Engineer: The target is a DUF6916 family protein from Undibacterium, possibly just one domain of it.

Target sequence: MLTMTLPTHPIFLTCINHIFQVQAAANNPIALKLTSVSELRESPASSPTHPIAHFSLIFESDQQEALPQQIYRFDNPTTGLFDMFIVPIGPDPVSRQMRYQAIFN

Starting nanobody: QVQLQESGGGLVQAGGSLRLSCAASGYTGVFYFMGWYRQAPGKEREFVAAINVGGSANYADSVKGRFTISRDNAKNTVYLQMNSLKPEDTAVYYCAAVDLSGGQSFYWGQGTQVTVSS

Predicted starting complex, target first:
């Protein structure tokens, strides 16, 4: 396994408005800003013996071209390196920046 | 306990075709995302193709029109049909899967060698 440990929900909360460098195929990292961390919720499938917590993250980018849905390597001084799956969800209606969502179910 | 096993690699002449398969064991759900990455000697691992649970696929520019990804959700298996192979496609091909239940879990196979001779 070459995968790093994903940061936890409390760690992501400390990183709102932080910049993450994301490795893209062109070998030029792309800066994504973490703009939203949702509340941590128990999944409807959760039980006392099988707790399932879920939350989501929203990132924004200045770049107009959408990154395709993929596992990407993220880097940030607080979290270090980790791999995370994100999907593009379209530009923000106010900022016009491309948005990406990571879902943790 | 989840394991991904690639098969179908080998030696093929340029212009030829291969079909890779990757079967998951130890997992009873349906992976949200399954795909293929490859790594040539001395290079970083690079994305090749992926397909989500709904059948939406995307490809690296270097393989568009030549490679086709498909999946069989009932068997938790993903396939990569590789046509018009070139020497630069020579690499170890790795299967990857993403499980979104309980966070994000990533699974990787051990790889299968594809060698394309001129």
């Amino acid at each position: 396994m070459l995968t790093m440990t994903l940061p936890t929900h409390p760690i992501f909360l400390t990183c709102i408005n932080h910049i993450f460098q994301v490795q893209a195929a062109a070998n030029n990292p792309i800066a994504l800003k973490l703009t939203s961390v949702s509340e941590l919720r128990e999944s409807p499938a959760s039980s006392p013996t099988h707790p399932i917590a879920h939350f989501s993250l929203i990132f924004e980018s200045d770049q107009q071209e959408a990154l395709p849905q993929q596992i990407y390597r993220f880097d940030n001084p607080t979290t270090g390196l980790f791999d995370m799956f994100i999907v593009p969800i379209g530009p923000d209606p106010v900022s016009r920046q491309m948005r990406y969502q990571a879902i943790f179910n | 306990q989840v394991q991904l096993q690639e098969s179908g690699g080998g030696l093929v002449q340029a212009g030829g075709s291969l079909r890779l398969s990757c079967a998951a064991s130890g997992y009873t759900g349906v992976f949200y995302f399954m795909g293929w990455y490859r790594q040539a000697p001395g290079k970083e691992r690079e994305f090749v193709a992926a397909i989500n649970v709904g059948g939406s696929a995307n490809y690296a520019d270097s393989v568009k029109g030549r490679f086709t990804i498909s999946r069989d959700n009932a068997k938790n298996t993903v396939y990569l049909q590789m046509n018009s192979l070139k020497p630069e496609d020579t690499a170890v091909y790795y299967c990857a899967a993403v499980d979104l239940s309980g966070g994000q879990s990533f699974y990787w196979g051990q790889g299968t060698q594809v060698t394309v001779s001129s």

Where is the site?

Analyst: It spans target strands around Ile71, Phe85 and Phe104, plus neighboring loops. Numbering is sequential along each chain, not by an antibody scheme. All structures and outcomes here are computed, not measured.

Engineer: Each mutant is compared with the parent, the best design so far. Binder Phe106, in CDR3, packs on target Thr3, Ile71, Asp83, Met84 and Phe85. Is Phe106Trp predicted to be enhancing, neutral or detrimental?

Analyst: Detrimental. No reliable pose emerges; the larger indole may not fit.

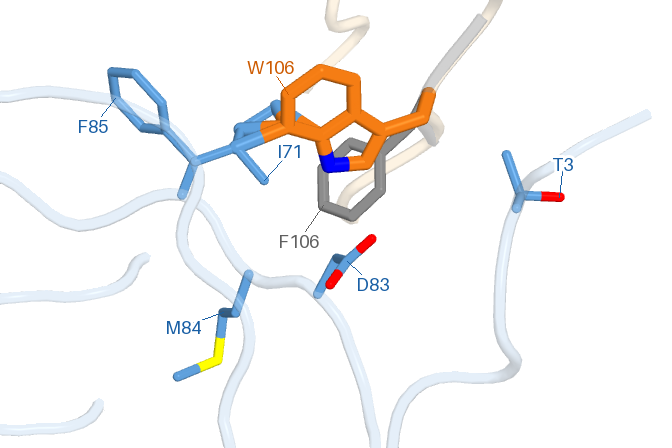
Phe106Trp beside target Ile71, Asp83, Met84 and Phe85, with the old side chain gray, the new one orange and target residues blue. The close-ups each come from a single predicted structure, whose polar contacts are dashed; the text goes by what most predictions agree on, which may be fewer bonds.

Engineer: Binder Tyr32 in CDR1 and Val98 in CDR3 both contact target Phe85, and Val98 also meets target Ile71. Claim: Tyr32Phe/Val98Tyr is a better predicted binder. Agree?

Analyst: Disagree; it is predicted to bind far worse, with no dependable pose. Tyr98 may crowd the interface, but the mutations aren't separated here.

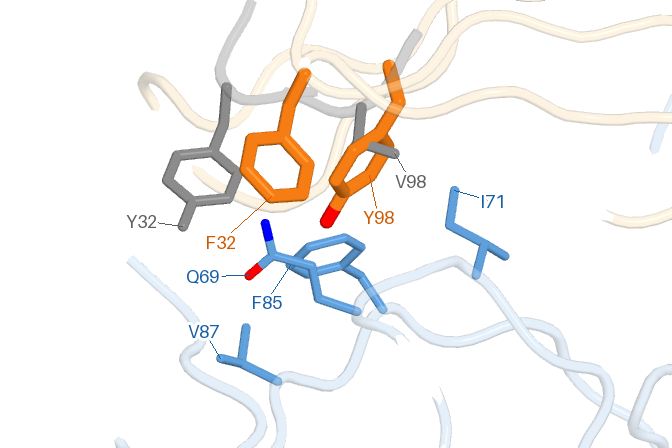
Tyr32Phe/Val98Tyr near target Gln69, Ile71 and Phe85.

Engineer: Binder Asn52, in CDR2, grazes target Gln69. With Asn52Asp, is modelled binding increased, decreased or unchanged?

Analyst: Essentially unchanged, so the parent stays. Binder Asp52 and Tyr32 both gain hydrogen bonds to target Gln69, perhaps offset by the cost of stripping water from a carboxylate.

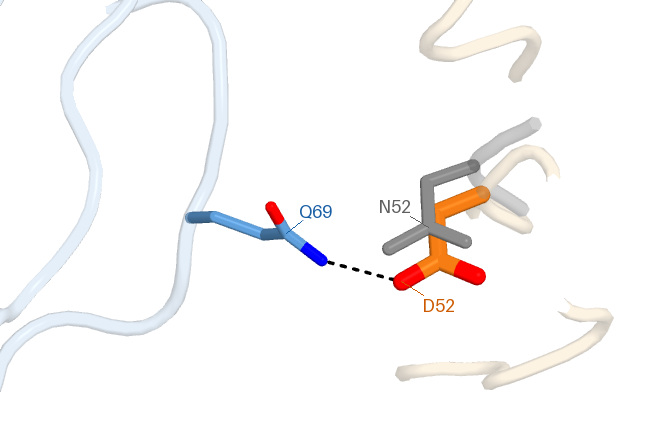
Asn52Asp beside target Gln69.

Engineer: Binder Asn58, also in CDR2, rests against target Pro68. Is Asn58Asp expected to harm or help?

Analyst: It helps, apparently, and becomes the parent. Asp58 keeps that contact and adds a hydrogen bond to target Gln69, whose amide is a plausible donor for the carboxylate.

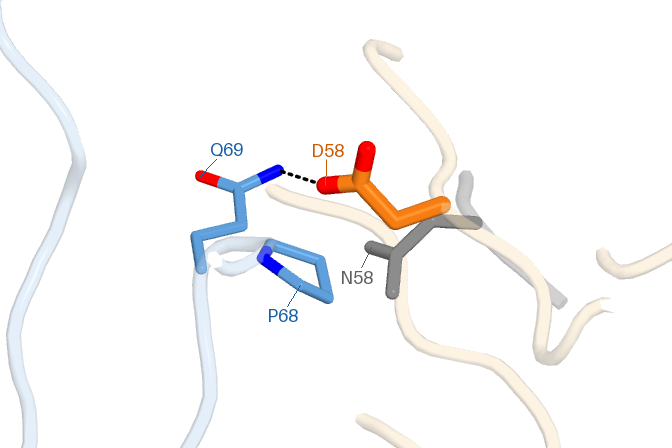
Asn58Asp beside target Pro68 and Gln69.

Engineer: Binder Asn52 still only brushes target Gln69. After Asn52Thr, does predicted binding go down?

Analyst: Yes, it goes down. Threonine makes the same marginal contact, so the contacts don't explain the loss.

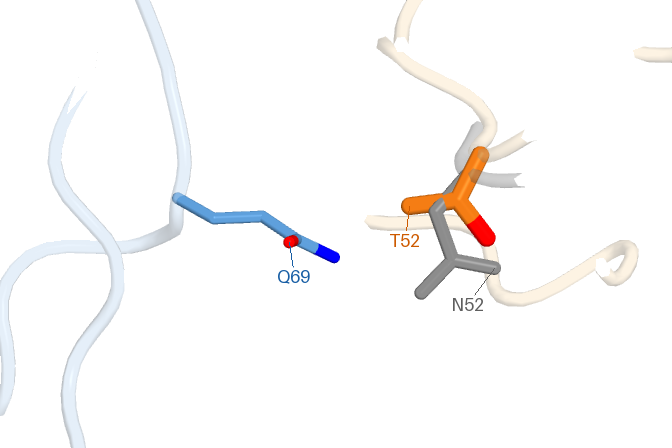
Asn52Thr beside target Gln69.

Engineer: Binder Val98 sits against target Ile71 and Phe85. Is Val98Trp deleterious in the model?

Analyst: Yes, severely, and no trustworthy pose results. A double ring probably overfills the space valine occupies.

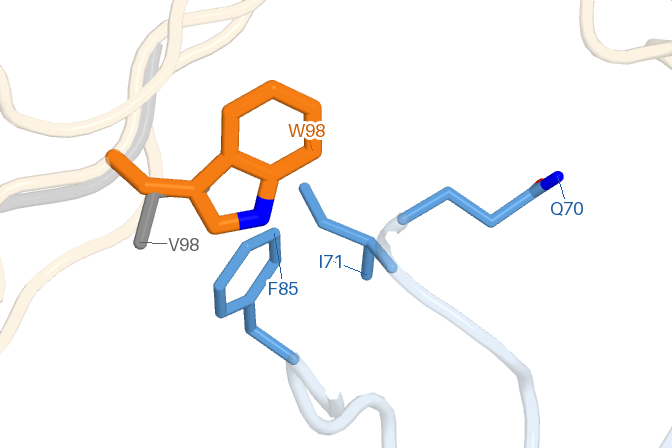
Val98Trp, laid onto the parent's pose, near target Gln70, Ile71 and Phe85.

Engineer: Binder Phe33, in CDR1, contacts target Gln69 and Phe85. How would you classify the predicted effect of Phe33Tyr on affinity?

Analyst: Neutral, and it isn't kept. Tyr33 also reaches target Gln70 and Ile71, but its hydroxyl gains no hydrogen bond, so the shared ring probably does the work.

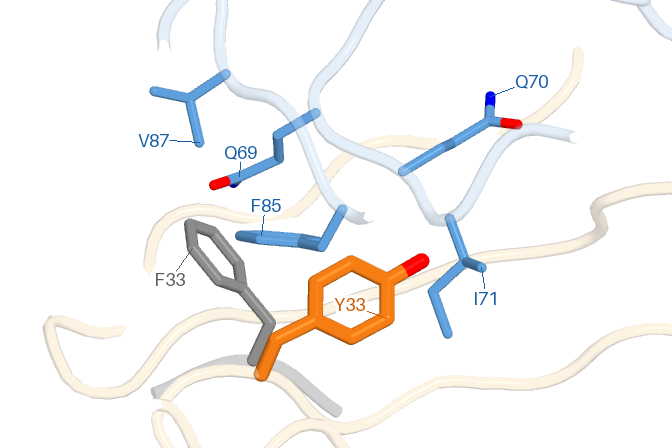
Phe33Tyr among target Gln69, Gln70, Ile71 and Phe85.

Engineer: Binder Phe106 now lies on target Ile71, Asp83, Met84 and Phe85. Claim: Phe106Ile improves modelled binding. Agree?

Analyst: Agree; the predicted gain is large, and this is the new parent. Ile106 keeps all those contacts except Phe85. In the binder's framework, Tyr37 now packs on target Ile71 and Arg45 forms a salt bridge with target Asp83. Binder Tyr32 gains a hydrogen bond to target Gln69, while binder Asp58 loses both its contacts. The smaller hydrophobic side chain may let the framework settle closer.

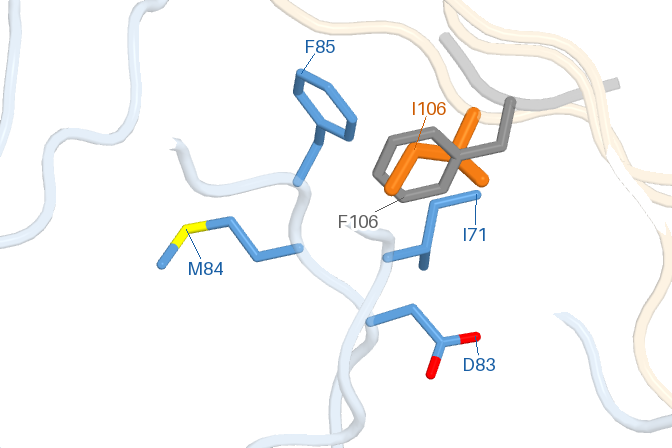
Phe106Ile beside target Ile71, Asp83, Met84 and Phe85.

Engineer: Binder Phe33 packs on target Gln70, Ile71 and Phe85, and the backbone of binder Leu100 hydrogen-bonds to target Asn105. Does Phe33Glu/Leu100Lys raise, lower or preserve predicted binding?

Analyst: It lowers it. Glu33 hydrogen-bonds to target Gln69 and retains Phe85, but loses Gln70 and Ile71. Lys100 gives up the backbone bond and merely skims target Phe85. Charges probably suit this hydrophobic patch poorly, though either mutation could be responsible.

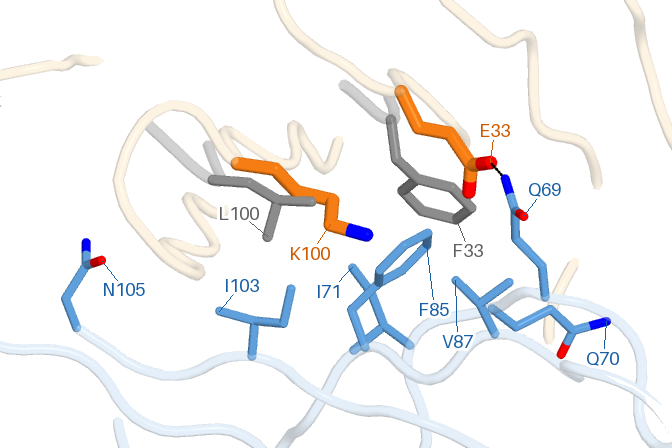
Phe33Glu/Leu100Lys near target Gln69, Ile71, Phe85 and Asn105.

Engineer: Binder Val98 still bridges target Ile71 and Phe85. Is Val98Leu harmful or helpful in the prediction?

Analyst: Harmful, apparently. Leu98 keeps only Phe85, and binder Tyr37 also comes off target Ile71. Even one extra carbon, with different branching, seems to disturb the fit.

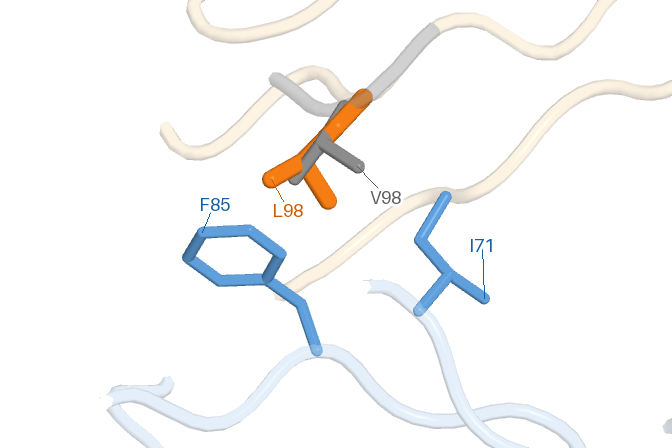
Val98Leu beside target Ile71 and Phe85.

Engineer: Binder Gly102 and Gly103, in CDR3, lightly touch target Ile52 and Asn105, and Gly103 also skims target Ala53 and Phe104. Does computed binding fall with Gly102Asp/Gly103Phe?

Analyst: Yes, it falls. Asp102 makes a backbone hydrogen bond with target Asn105, but Phe103 only grazes that residue and finds nothing to pack on. The loop may need glycine's small size or flexibility at 103, though neither mutation is isolated.

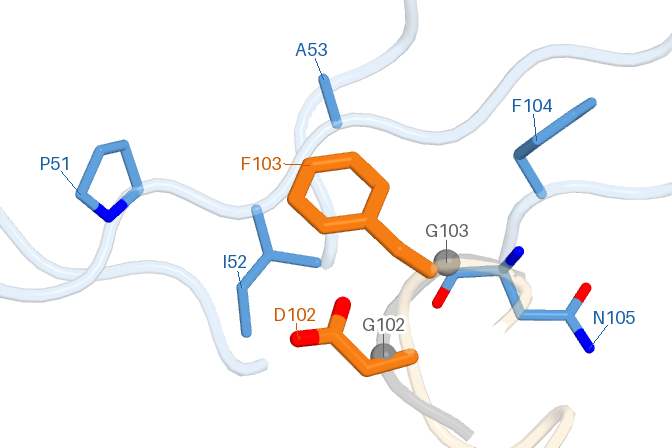
Gly102Asp/Gly103Phe near target Ile52, Ala53, Phe104 and Asn105.

Engineer: Binder Gly103 has those same faint contacts, and binder Ile106 packs on target Ile71, Asp83 and Met84. Is Gly103Met/Ile106Pro predicted to be deleterious?

Analyst: Yes, strongly. Met103 just brushes target Asn105, and Pro106 retains only target Ile71. Binder Gln104 loses target Leu6 and Phe104, and binder Leu100 loses its backbone bond. Proline's rigidity or methionine's bulk could be distorting CDR3.

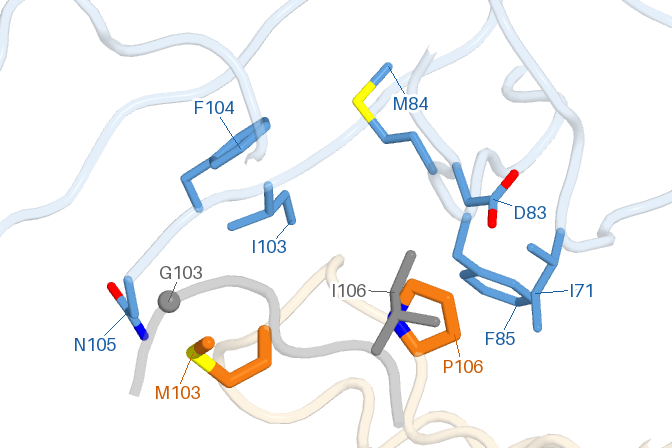
Gly103Met/Ile106Pro near target Ile71, Asp83, Met84 and Asn105.

Engineer: Binder Asn52 hardly touches target Gln69, and binder Gly102 hardly touches target Ile52 and Asn105. Is Asn52Asp/Gly102Lys enhancing, neutral or detrimental to predicted affinity?

Analyst: Enhancing, and both mutations enter the parent. Asp52 hydrogen-bonds to target Gln69, and Lys102 packs on target Ile52, presumably through its long hydrocarbon stem. Asn52Asp alone was neutral, which hints at the lysine, but that parent was different, so the credit remains uncertain.

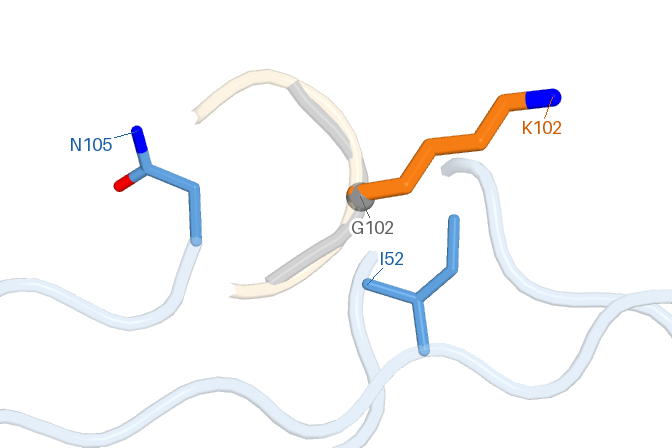
Gly102Lys near target Ile52 and Asn105.

Engineer: Binder Ala96 grazes target Ile71, while binder Ile106 covers target Ile71, Asp83 and Met84. Claim: Ala96Met/Ile106Ala is expected to bind better. Agree?

Analyst: Disagree; it is expected to bind far worse. Met96 packs on target Ile71, but Ala106 scarcely reaches it. Binder Phe33 and Tyr37 both lose Ile71, including Tyr37's hydrogen bond to its backbone. Alanine may leave a gap, methionine may displace its neighbors, or both.

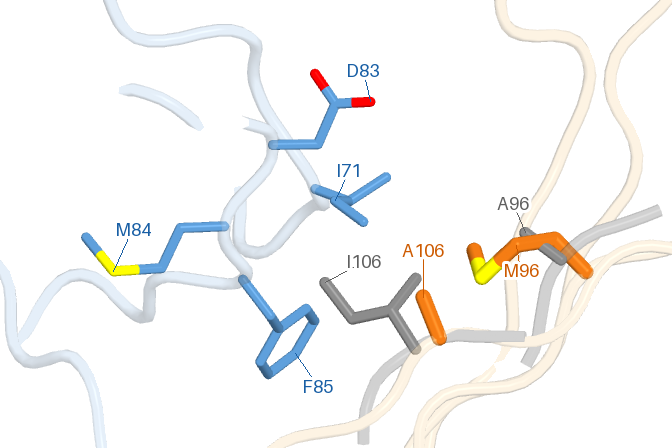
Ala96Met/Ile106Ala near target Ile71, Asp83, Met84 and Phe85.

Engineer: In this parent, binder Phe33 lies against target Gln70, Ile71 and Phe85. Does Phe33Tyr increase or decrease modelled binding, or leave it unchanged?

Analyst: It is about unchanged, so phenylalanine stays. Tyr33 has the same partners, suggesting that the hydroxyl is tolerated but adds little.

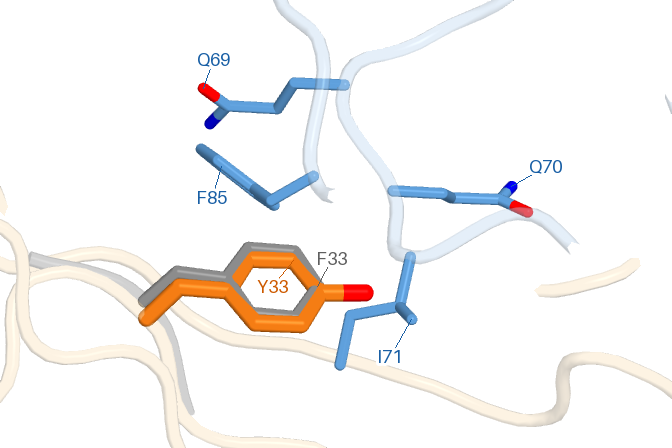
Phe33Tyr beside target Gln70, Ile71 and Phe85.

Engineer: Binder Val98 remains on target Ile71 and Phe85. Is Val98Phe predicted to harm or help?

Analyst: It harms, apparently. Phe98 keeps only Phe85. Binder Tyr37 loses its packing on target Ile71, binder Lys102 leaves target Ile52, and binder Gly103 loses its backbone bond with target Asn105. As with the other larger residues here, bulk probably shifts the interface.

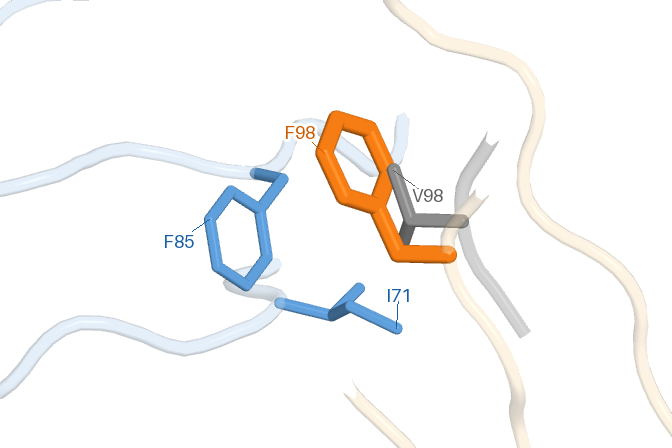
Val98Phe beside target Ile71 and Phe85.

Engineer: Which design comes out best?

Analyst: Asn52Asp/Asn58Asp/Gly102Lys/Phe106Ile, which has a confidently modelled interface and is predicted to bind far better than the start.

Final sequence: QVQLQESGGGLVQAGGSLRLSCAASGYTGVFYFMGWYRQAPGKEREFVAAIDVGGSADYADSVKGRFTISRDNAKNTVYLQMNSLKPEDTAVYYCAAVDLSKGQSIYWGQGTQVTVSS

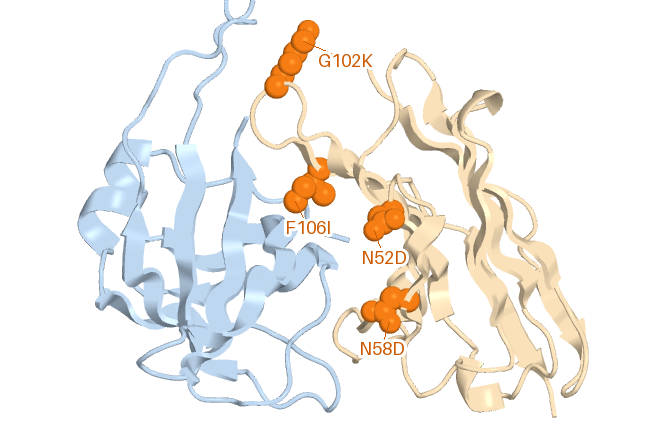
The final complex, with the target pale blue, the binder pale orange and side chains that differ from the start as orange spheres.

Engineer: What does this target want from a binder?

Analyst: The predictions favor closely fitted hydrophobic cover over target Ile71 and Phe85. On the binder, that means isoleucine at 106, valine at 98 and phenylalanine or tyrosine at 33.

Several unmutated binder residues also carry the modelled interface. Tyr37 holds target Ile71, Arg45 pairs with target Asp83, and Gln104 hydrogen-bonds to the backbone of target Phe85 and Ile103. The backbones of binder Leu100 and Gly103 engage target Asn105.

At the edges, the predictions favor binder Asp52 facing target Gln69 together with binder Lys102 on target Ile52. Binder Asp58 helps early, though its contacts do not last.

They disfavor larger residues at binder position 98, tryptophan at 106 and threonine at 52. From paired mutations only, they also caution against charges at 33 and 100, bulk at 96 and 103, and proline or alanine at 106.